# Reading a nanobody interface, mutation by mutation

Our target is a methyltransferase domain-containing protein from Bacillota.

Target sequence: MSEHDLTKLAGTFDRVARYFDIVRPLFIGPYRRAAEYALDRLVTSNSSPSIMDIGTGTGTLAGAFAAQGAKVTGVDISRGMLEQARKKHGHRVHFIQAPAHAPGRFGDDSFDMVSAAFALHEMPTDYRARVLGEMKRLAGQKVLIIDYIPNPNPVITLVEHVEKSYYRQFLAEIDDQLKQLFNNYEKKKLNHFMGLYLCDTGVRR

Starting nanobody, numbered sequentially along the chain, as is the target: EVQLVESGGGLVQAGESLRLSCAASGSTFSISGYGWYRQPPGKQREGVAAITRRDKITYAESVKGRFAISKANAKNTVYLQMNSLRPEDTAVYYCKVGVTSDSYWGQGTQVTVSS

Computed backbone of the complex, before any changes:
């Protein structure tokens, strides 16, 4: 499966959810809280810490960062998602069309933080590891991941099965992948089905 | 937890220099970065200077060329050398230390620059 095909599958779920607006309230609050939490843990010399949001979709998390004063670059492979993202957030977020593993010509530590929300569970193991490695390279201080946590809700399992995502593989593997890449990270529950991982990009373990 | 001890503030005249220090102590921890912030009278706290574990240094535009941040890793200490001070630099200065999954603020030290 090409990297374009993987991103297209992820974009399909996000597009459907945003199109109906019914599920949007489940994400806006947790994203705002996660952005606030992660930003408070940065050390920075200015009022506009720099953030890259990988797999930004229509820009909901990127917008939450920007609303709190961050300088945000959102990256997605889907042109259709980015067109919607620019309509909603283009006045305050810079959007780039690029694959998650190669989000542009940026040097090490170019951003204070790099984030991904509900993107990593769509990726097979080897590709996810590659994307996590690039996120670590680009982030000077923190990597923020917002995604599924283990939960008893069978509706989520069915939805992700229908979307042919790597949801169960993600849940089984993410802790080990993060332990291999990051010296330390924190896990925090945001609600009954989503959580955050806040990873320190310091020296390797 | 981590304790932060700030020092070096005080009253000086415009054009003079001050050096702030902030020492982090406590349980074993790994520092991801240091920052200096300030809160001018009646204004919101703003970032002044930061240095990451990988030695990336950044400054607020208003202090570039006058202030210098440095660190002593063996002492878990960050410094702010403030030269050519101006009355508008008057503020409470705070250090912030990023560790693993958390961050800690100092209590603040007053810097007052008179005309």
């Amino acid at each position: 499966m090409s990297e374009h095909d993987l991103t297209k599958l992820a974009g399909t779920f996000d597009r459907v959810a945003r199109y109906f607006d019914i599920v949007r309230p489940l994400f806006i609050g947790p994203y705002r809280r996660a952005a606030e939490y992660a930003l408070d843990r940065l050390v920075t010399s200015n009022s506009s810490p720099s953030i890259m949001d990988i797999g930004t979709g229509t820009g909901t998390l990127a917008g939450a960062f920007a609303a709190q004063g961050a300088k945000v670059t959102g990256v997605d492979i889907s042109r259709g998602m980015l067109e919607q993202a620019r309509k909603k957030h283009g006045h305050r977020v810079h959007f780039i069309q690029a694959p998650a593993h190669a989000p542009g010509r940026f040097g090490d530590d170019s951003f204070d933080m790099v984030s991904a929300a509900f993107a990593l569970h769509e990726m097979p193991t080897d590709y996810r590891a590659r994307v996590l490695g690039e996120m670590k390279r680009l982030a000077g201080q923190k990597v923020l991941i917002i995604d599924y946590i283990p939960n008893p809700n069978p509706v989520i399992t069915l939805v992700e099965h229908v979307e042919k995502s790597y949801y169960r593989q993600f849940l089984a593997e993410i802790d080990d992948q993060l332990k291999q890449l990051f010296n330390n990270y924190e896990k925090k529950k945001l609600n009954h089905f989503m959580g955050l991982y806040l990873c320190d990009t310091g020296v390797r373990r | 937890e981590v304790q932060l001890v700030e020092s070096g503030g005080g009253l000086v005249q415009a054009g003079e220099s001050l050096r702030l220090s902030c020492a982090a102590s406590g349980s074993t921890f790994s520092i991801s970065g240091y920052g200096w912030y300030r809160q001018p009278p009646g204004k919101q706290r703003e970032g002044v200077a930061a240095i990451t574990r990988r030695d990336k240094i950044t400054y607020a535009e208003s202090v570039k060329g006058r202030f210098a941040i440095s660190k002593a890793n063996a002492k878990n200490t960050v410094y702010l050398q403030m030269n050519s001070l101006r009355p508008e630099d008057t503020a409470v200065y705070y250090c912030k230390v990023g560790v693993t999954s958390d961050s800690y603020w100092g209590q603040g030290t007053q810097v007052t620059v008179s005309s």

Every structure and outcome here is computed by a model, not measured in a laboratory.

## CDR1 and the base of CDR3

We begin with S30E+S32K in the nanobody's CDR1, and the result is a predicted loss against the starting design. Both serines lie at the fringe of the interface, near target D200, with S32 also brushing target K142. The model cannot place the mutant with confidence, so we have no new contacts to read. An acid near D200 or a lysine near K142 could each bring like charges together, but we cannot tell which matters.

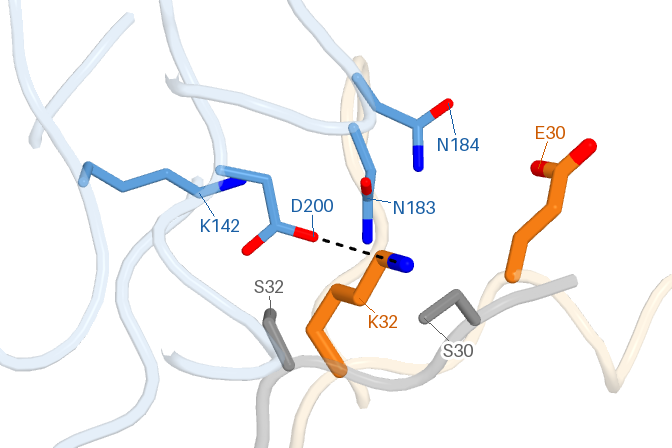
S30E+S32K beside target K142, N183, N184 and D200, with old side chains in gray, new ones in orange and target residues in blue. The close-ups each come from a single predicted structure, whose polar contacts are dashed; the text counts only contacts that most of the models share.

Next comes G35L, at the end of CDR1, which gives a large predicted loss. The glycine only grazes target V43, and with leucine there is no reliable pose. Glycine has no side chain, so one reasonable inference is that this spot lacks room for one as large as leucine's.

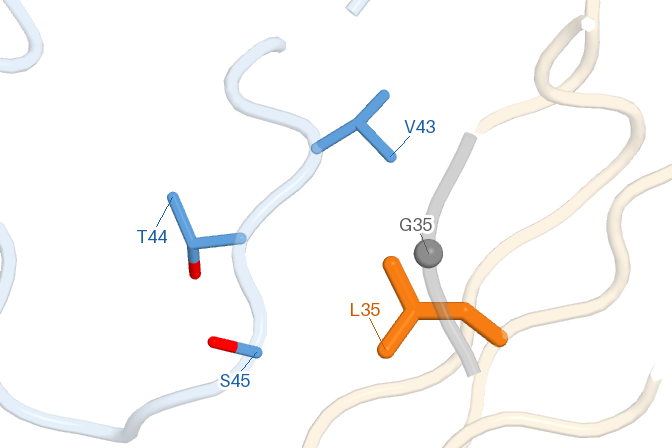
G35L with target V43, T44 and S45.

What about K96R, at the base of CDR3? It too is a predicted loss. The lysine hydrogen-bonds to the backbone of target D40 and L42, where a helix gives way to a loop, and rests against V43. Arginine keeps the charge, yet its placement is uncertain. Its broad, flat tip may fit those backbone oxygens less well than lysine's compact amino group does.

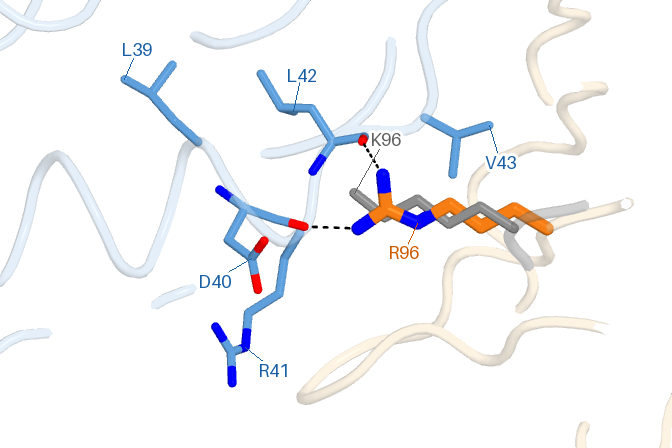
K96R with the target stretch from L39 to V43.

## Around CDR2

Y59V+V99T changes one residue in CDR2 and one in CDR3, and brings a large predicted gain. Position 59 hydrogen-bonds to target S45 and position 99 to target K142, both before and after. Those bonds use the nanobody's backbone, so they can survive a change of side chain.

The differences appear elsewhere. Nanobody A50 now meets target V43, nanobody R54 meets target G202, and the backbone of nanobody S101 bonds to the target's Y37, while nanobody R53 gives up its salt bridge to target D200. This suggests a small reseating of the interface, though the contacts do not show which mutation is responsible. We carry both forward as the running best.

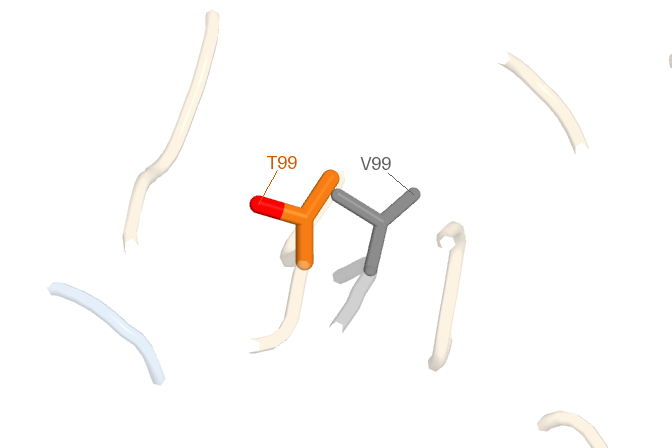
V99T, with no target residue near enough to be drawn.

On that background, R53L+R54Y+G98L leaves the prediction essentially unchanged. In CDR2, R53 lies against target V203, and its leucine replacement finds no lasting partner. R54 is much busier: it forms a salt bridge with target D109, hydrogen-bonds to T201 and the backbone of A139 and G202, and lies along the target's tail, close to the like charge of R204. Tyrosine still covers G202 through R204 and bonds to target N183 instead.

Over in CDR3, L98 lies against target R41, L42 and V43, where glycine made little contact. Nanobody K56 also gains a salt bridge to target D109, while T99 and T100 lose contacts with target K142 and N184. Gains and losses may be cancelling, and we keep the running best.

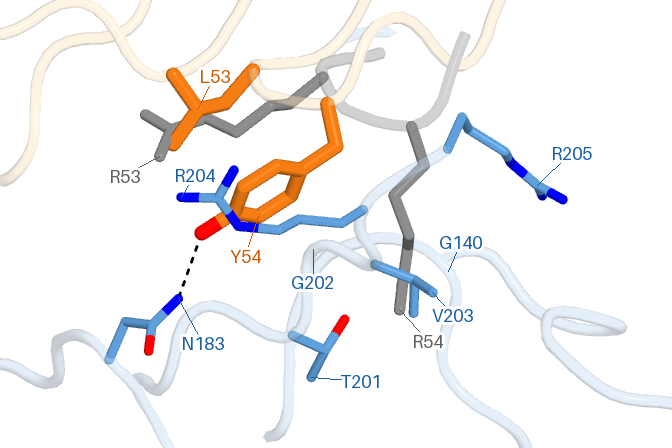
R53L and R54Y with target G140, N183 and the tail from T201 to R205.

R53Y, on its own, produces a large predicted loss. The arginine touches target V203, and the tyrosine touches both V203 and G202, so the contacts do not explain the result. A rigid ring may be awkward here, but the safer lesson is that touching more of the target need not improve a design.

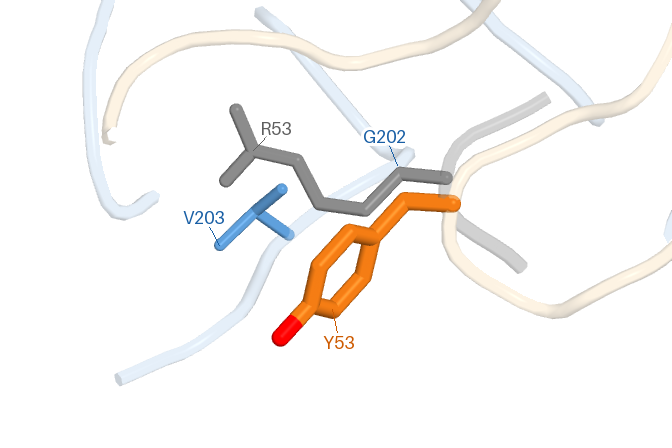
R53Y next to target G202 and V203.

With S32N+R54I, the predicted loss is again large. N32 gains a hydrogen bond to target D200, where serine made only a glancing contact. I54, however, is short and nonpolar: it loses the salt bridge to target D109 and all of arginine's hydrogen bonds, and hardly reaches the tail. That makes position 54 the natural suspect, although this pair cannot clear N32.

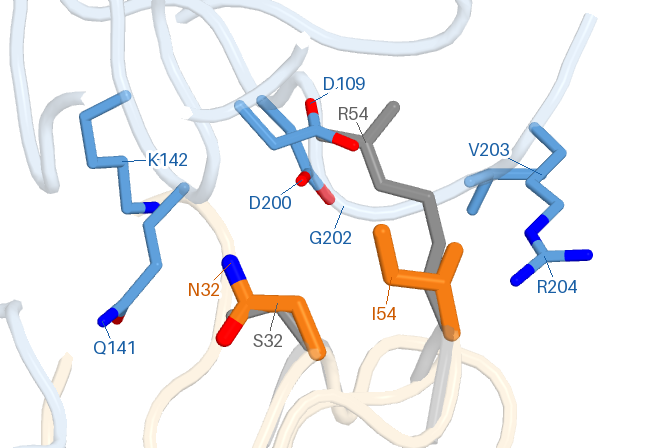
S32N and R54I with target D109, Q141, K142, D200 and G202 through R204.

Back in CDR1, G33D gives a large predicted loss. Like G35, this glycine sits just within reach of target V43, and the mutant has no dependable pose. Aspartate adds both bulk and charge near a hydrophobic side chain, and either could be the trouble.

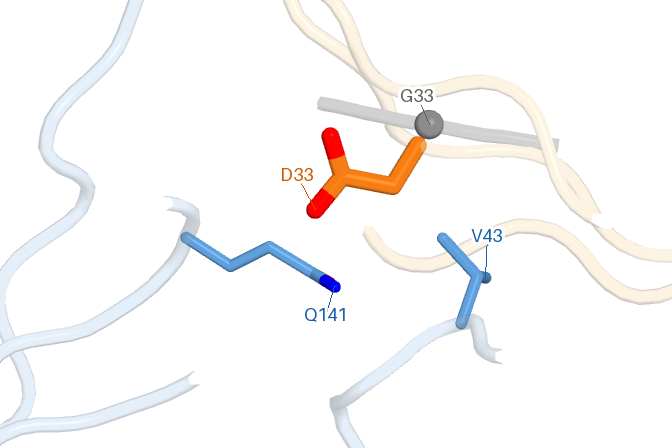
G33D, laid onto the earlier design's pose, with target V43 and Q141.

R54F changes a single CDR2 residue, and the model returns a large predicted loss. Arginine's network with target D109, A139 and the tail gives way to a complex the model cannot settle. Phenylalanine offers neither a charge nor a side-chain hydrogen bond. Recall that tyrosine was tolerated here, in the company of other mutations, and did make a hydrogen bond. Arginine, tyrosine, isoleucine and phenylalanine together suggest that this position needs reach and a polar tip.

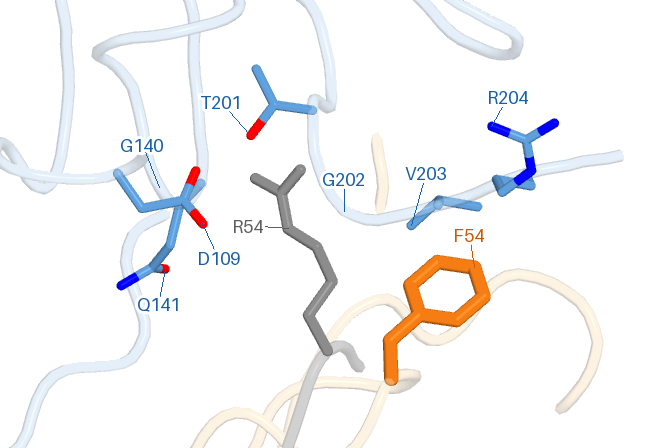
R54F with target D109, G140, Q141 and T201 through R204.

## CDR3 between the target's helix and strands

Now take S103Q in CDR3, a predicted loss. Serine hydrogen-bonds to both the backbone and the side chain of target D40, and leans on R41. Glutamine still bonds to D40 but loses the backbone bond and the R41 contact. Nearby, nanobody D102 loses its salt bridge to target R41, and S101 its bond to the target's Y37. The longer side chain plausibly nudges the loop away from the helix.

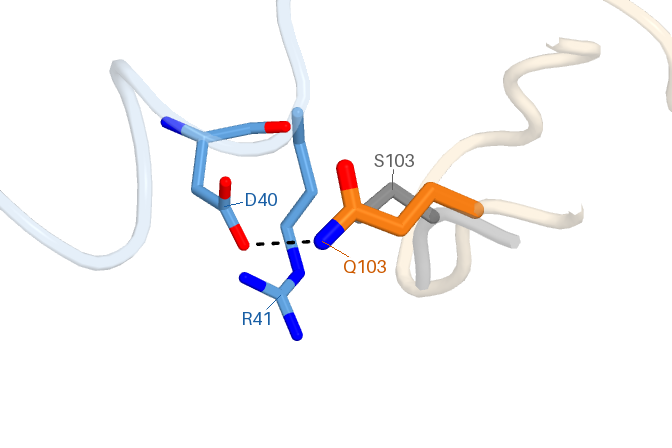
S103Q beside target D40 and R41.

For Y34G+S101E, we see a large predicted loss. In CDR1, Y34 has only slight contact with target V43. In CDR3, S101 bonds through its backbone to the target's Y37 and R41, and sits against target E186. The mutant's pose is uncertain. Glutamate may be repelled by E186, or removing the tyrosine ring may weaken the nanobody's own packing, and we cannot separate the two.

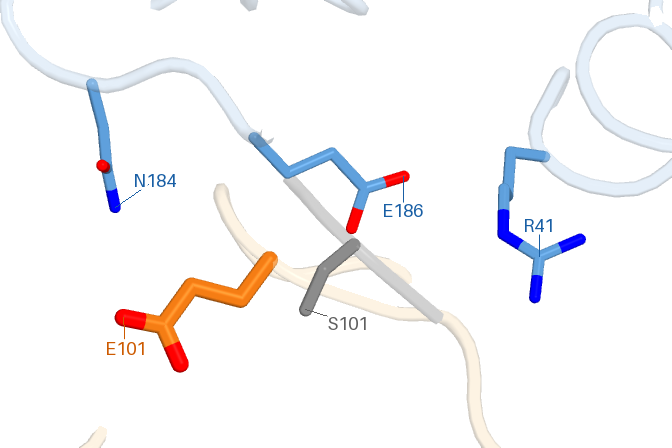
S101E with target R41, N184 and E186.

T100L, in the middle of CDR3, earns a predicted gain. Threonine lies on target N184, Y185 and D200, with a hydrogen bond to D200. Leucine gives up that bond but keeps those neighbours and extends to K142, L198 and C199, all on the target's strands. Its backbone also bonds to target R41. A larger hydrophobic side chain seems to fill this patch better, helped by the fact that even lysine offers a nonpolar stem to lie against.

The surroundings adjust too. Nanobody S32 bonds to target K142 and R53 regains its salt bridge to target D200. Meanwhile T99 and S101 lose backbone bonds, and nanobody D102 ends up near the like charge of target D40. L100 joins the running best.

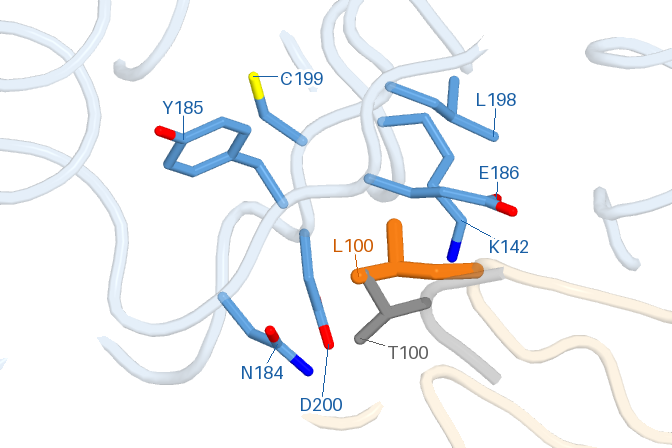
T100L among target K142, N184 through E186 and L198 through D200.

From there, K96L+S103R leads to a large predicted loss. L96 cannot make lysine's hydrogen bonds to the backbone of target D40 and L42, and it scarcely meets V43. R103 looks attractive, adding a salt bridge to D40 where serine had a hydrogen bond. But nanobody L100 loses its bond to target R41 and its contact with K142. Either mutation could be at fault, since each position has already fared worse under a single change. The new salt bridge does not rescue the pair.

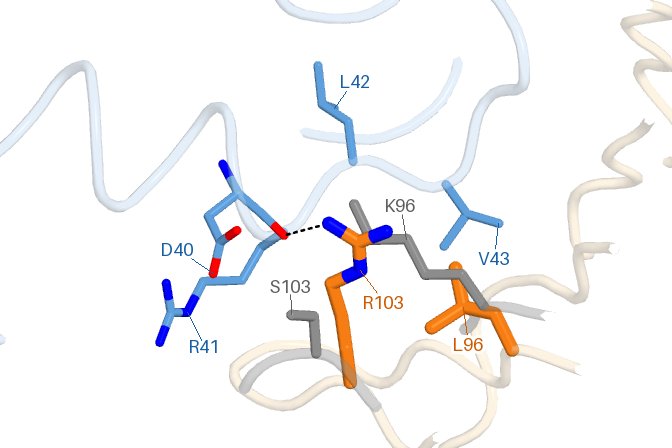
K96L and S103R with target D40 through V43.

S32D+D102G+S103G comes out as a predicted gain. In CDR1, D32 turns serine's hydrogen bond with target K142 into a salt bridge, at the price of sitting near target D200. In CDR3, G102 removes the negative charge beside target D40, and G103 still bonds to D40, now through its own backbone.

So we have a new attraction, a repulsion traded for another, and less bulk against the helix. Any of these may contribute, and no single mutation can claim the credit. All three go into the running best.

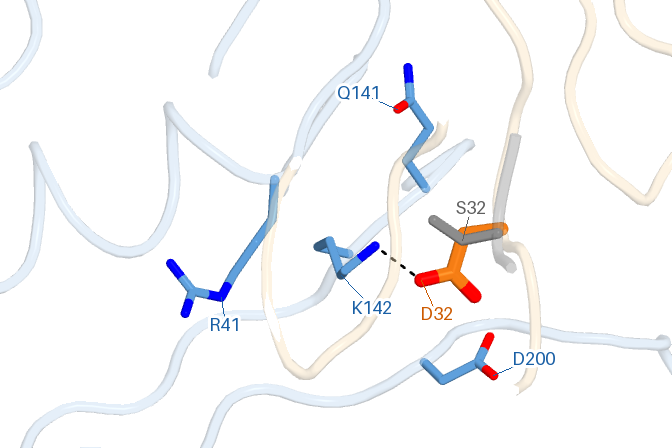
S32D with target R41, Q141, K142 and D200.

## The loops facing D200 and its neighbours

With R53I in CDR2, the prediction holds about level. Isoleucine keeps arginine's contact with target G202 and V203 but drops the salt bridge to D200. Nanobody T52 and R54 also lose contact with target Q141 and G202, respectively. That salt bridge therefore appears dispensable, which fits its absence from an earlier improved design. The running best keeps R53.

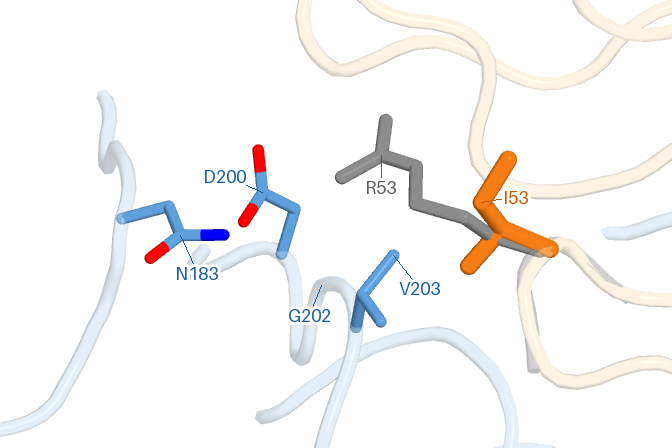
R53I with target N183, D200, G202 and V203.

D32N+G33R+T58S, spanning CDR1 and CDR2, results in a large predicted loss. Beforehand, D32 pairs with target K142, G33 sits near target V43, and T58 hydrogen-bonds to target S45. Afterwards, the model finds no trustworthy arrangement. Asparagine removes the charge needed for the salt bridge, and arginine adds bulk where aspartate has already fared poorly. Serine keeps a hydroxyl and looks the mildest change, but that is an inference from chemistry alone.

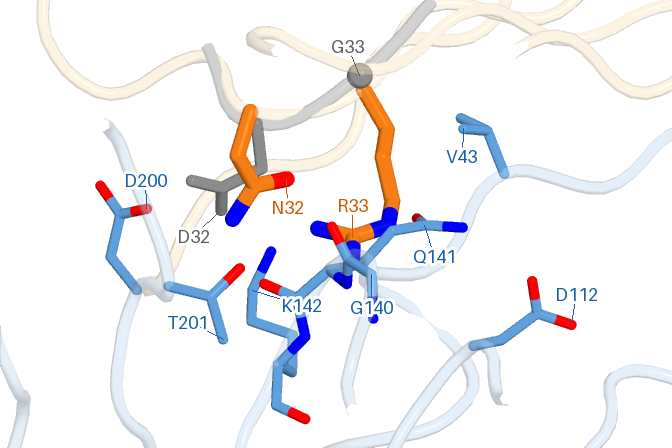
D32N and G33R, laid onto the earlier design's pose, with target V43, D112, G140 through K142, D200 and T201.

## What this target wants from a binder

The best design overall carries S32D+Y59V+V99T+T100L+D102G+S103G. It represents a large predicted gain over the start, and its interface is modelled with confidence.

Final sequence: EVQLVESGGGLVQAGESLRLSCAASGSTFSIDGYGWYRQPPGKQREGVAAITRRDKITVAESVKGRFAISKANAKNTVYLQMNSLRPEDTAVYYCKVGTLSGGYWGQGTQVTVSS

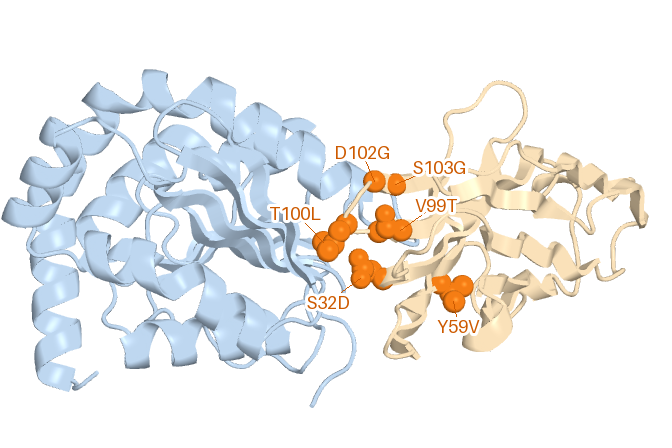
The final complex, with the target in pale blue, the nanobody in pale orange and the side chains that differ from the start as orange spheres.

The predictions favor three anchors on the nanobody. Position 96 prefers lysine, bonded to the backbone of target D40 and L42. Position 100 prefers leucine to threonine, spread over the strand patch around target Y185 and L198. Position 54 prefers a long side chain with a polar tip, with arginine linking target D109 to the tail.

Around those anchors, the target's V43–S45 loop is held by nanobody Y37, A50 and T58. The predictions also favor aspartate at 32, facing target K142, glycines at 102 and 103 beside the helix, and valine at 59 with threonine at 99, though each is supported only as part of a group. Position 53 accepts arginine or isoleucine.

They argue against replacing the glycines at 33 and 35 with bulkier residues, putting tyrosine at 53, making 54 purely hydrophobic, or lengthening the side chain at 103. Overall, the predictions favor filling the strand patch and preserving the polar anchors, while keeping side chains small where the nanobody passes close to the target's helix and the loop that follows it.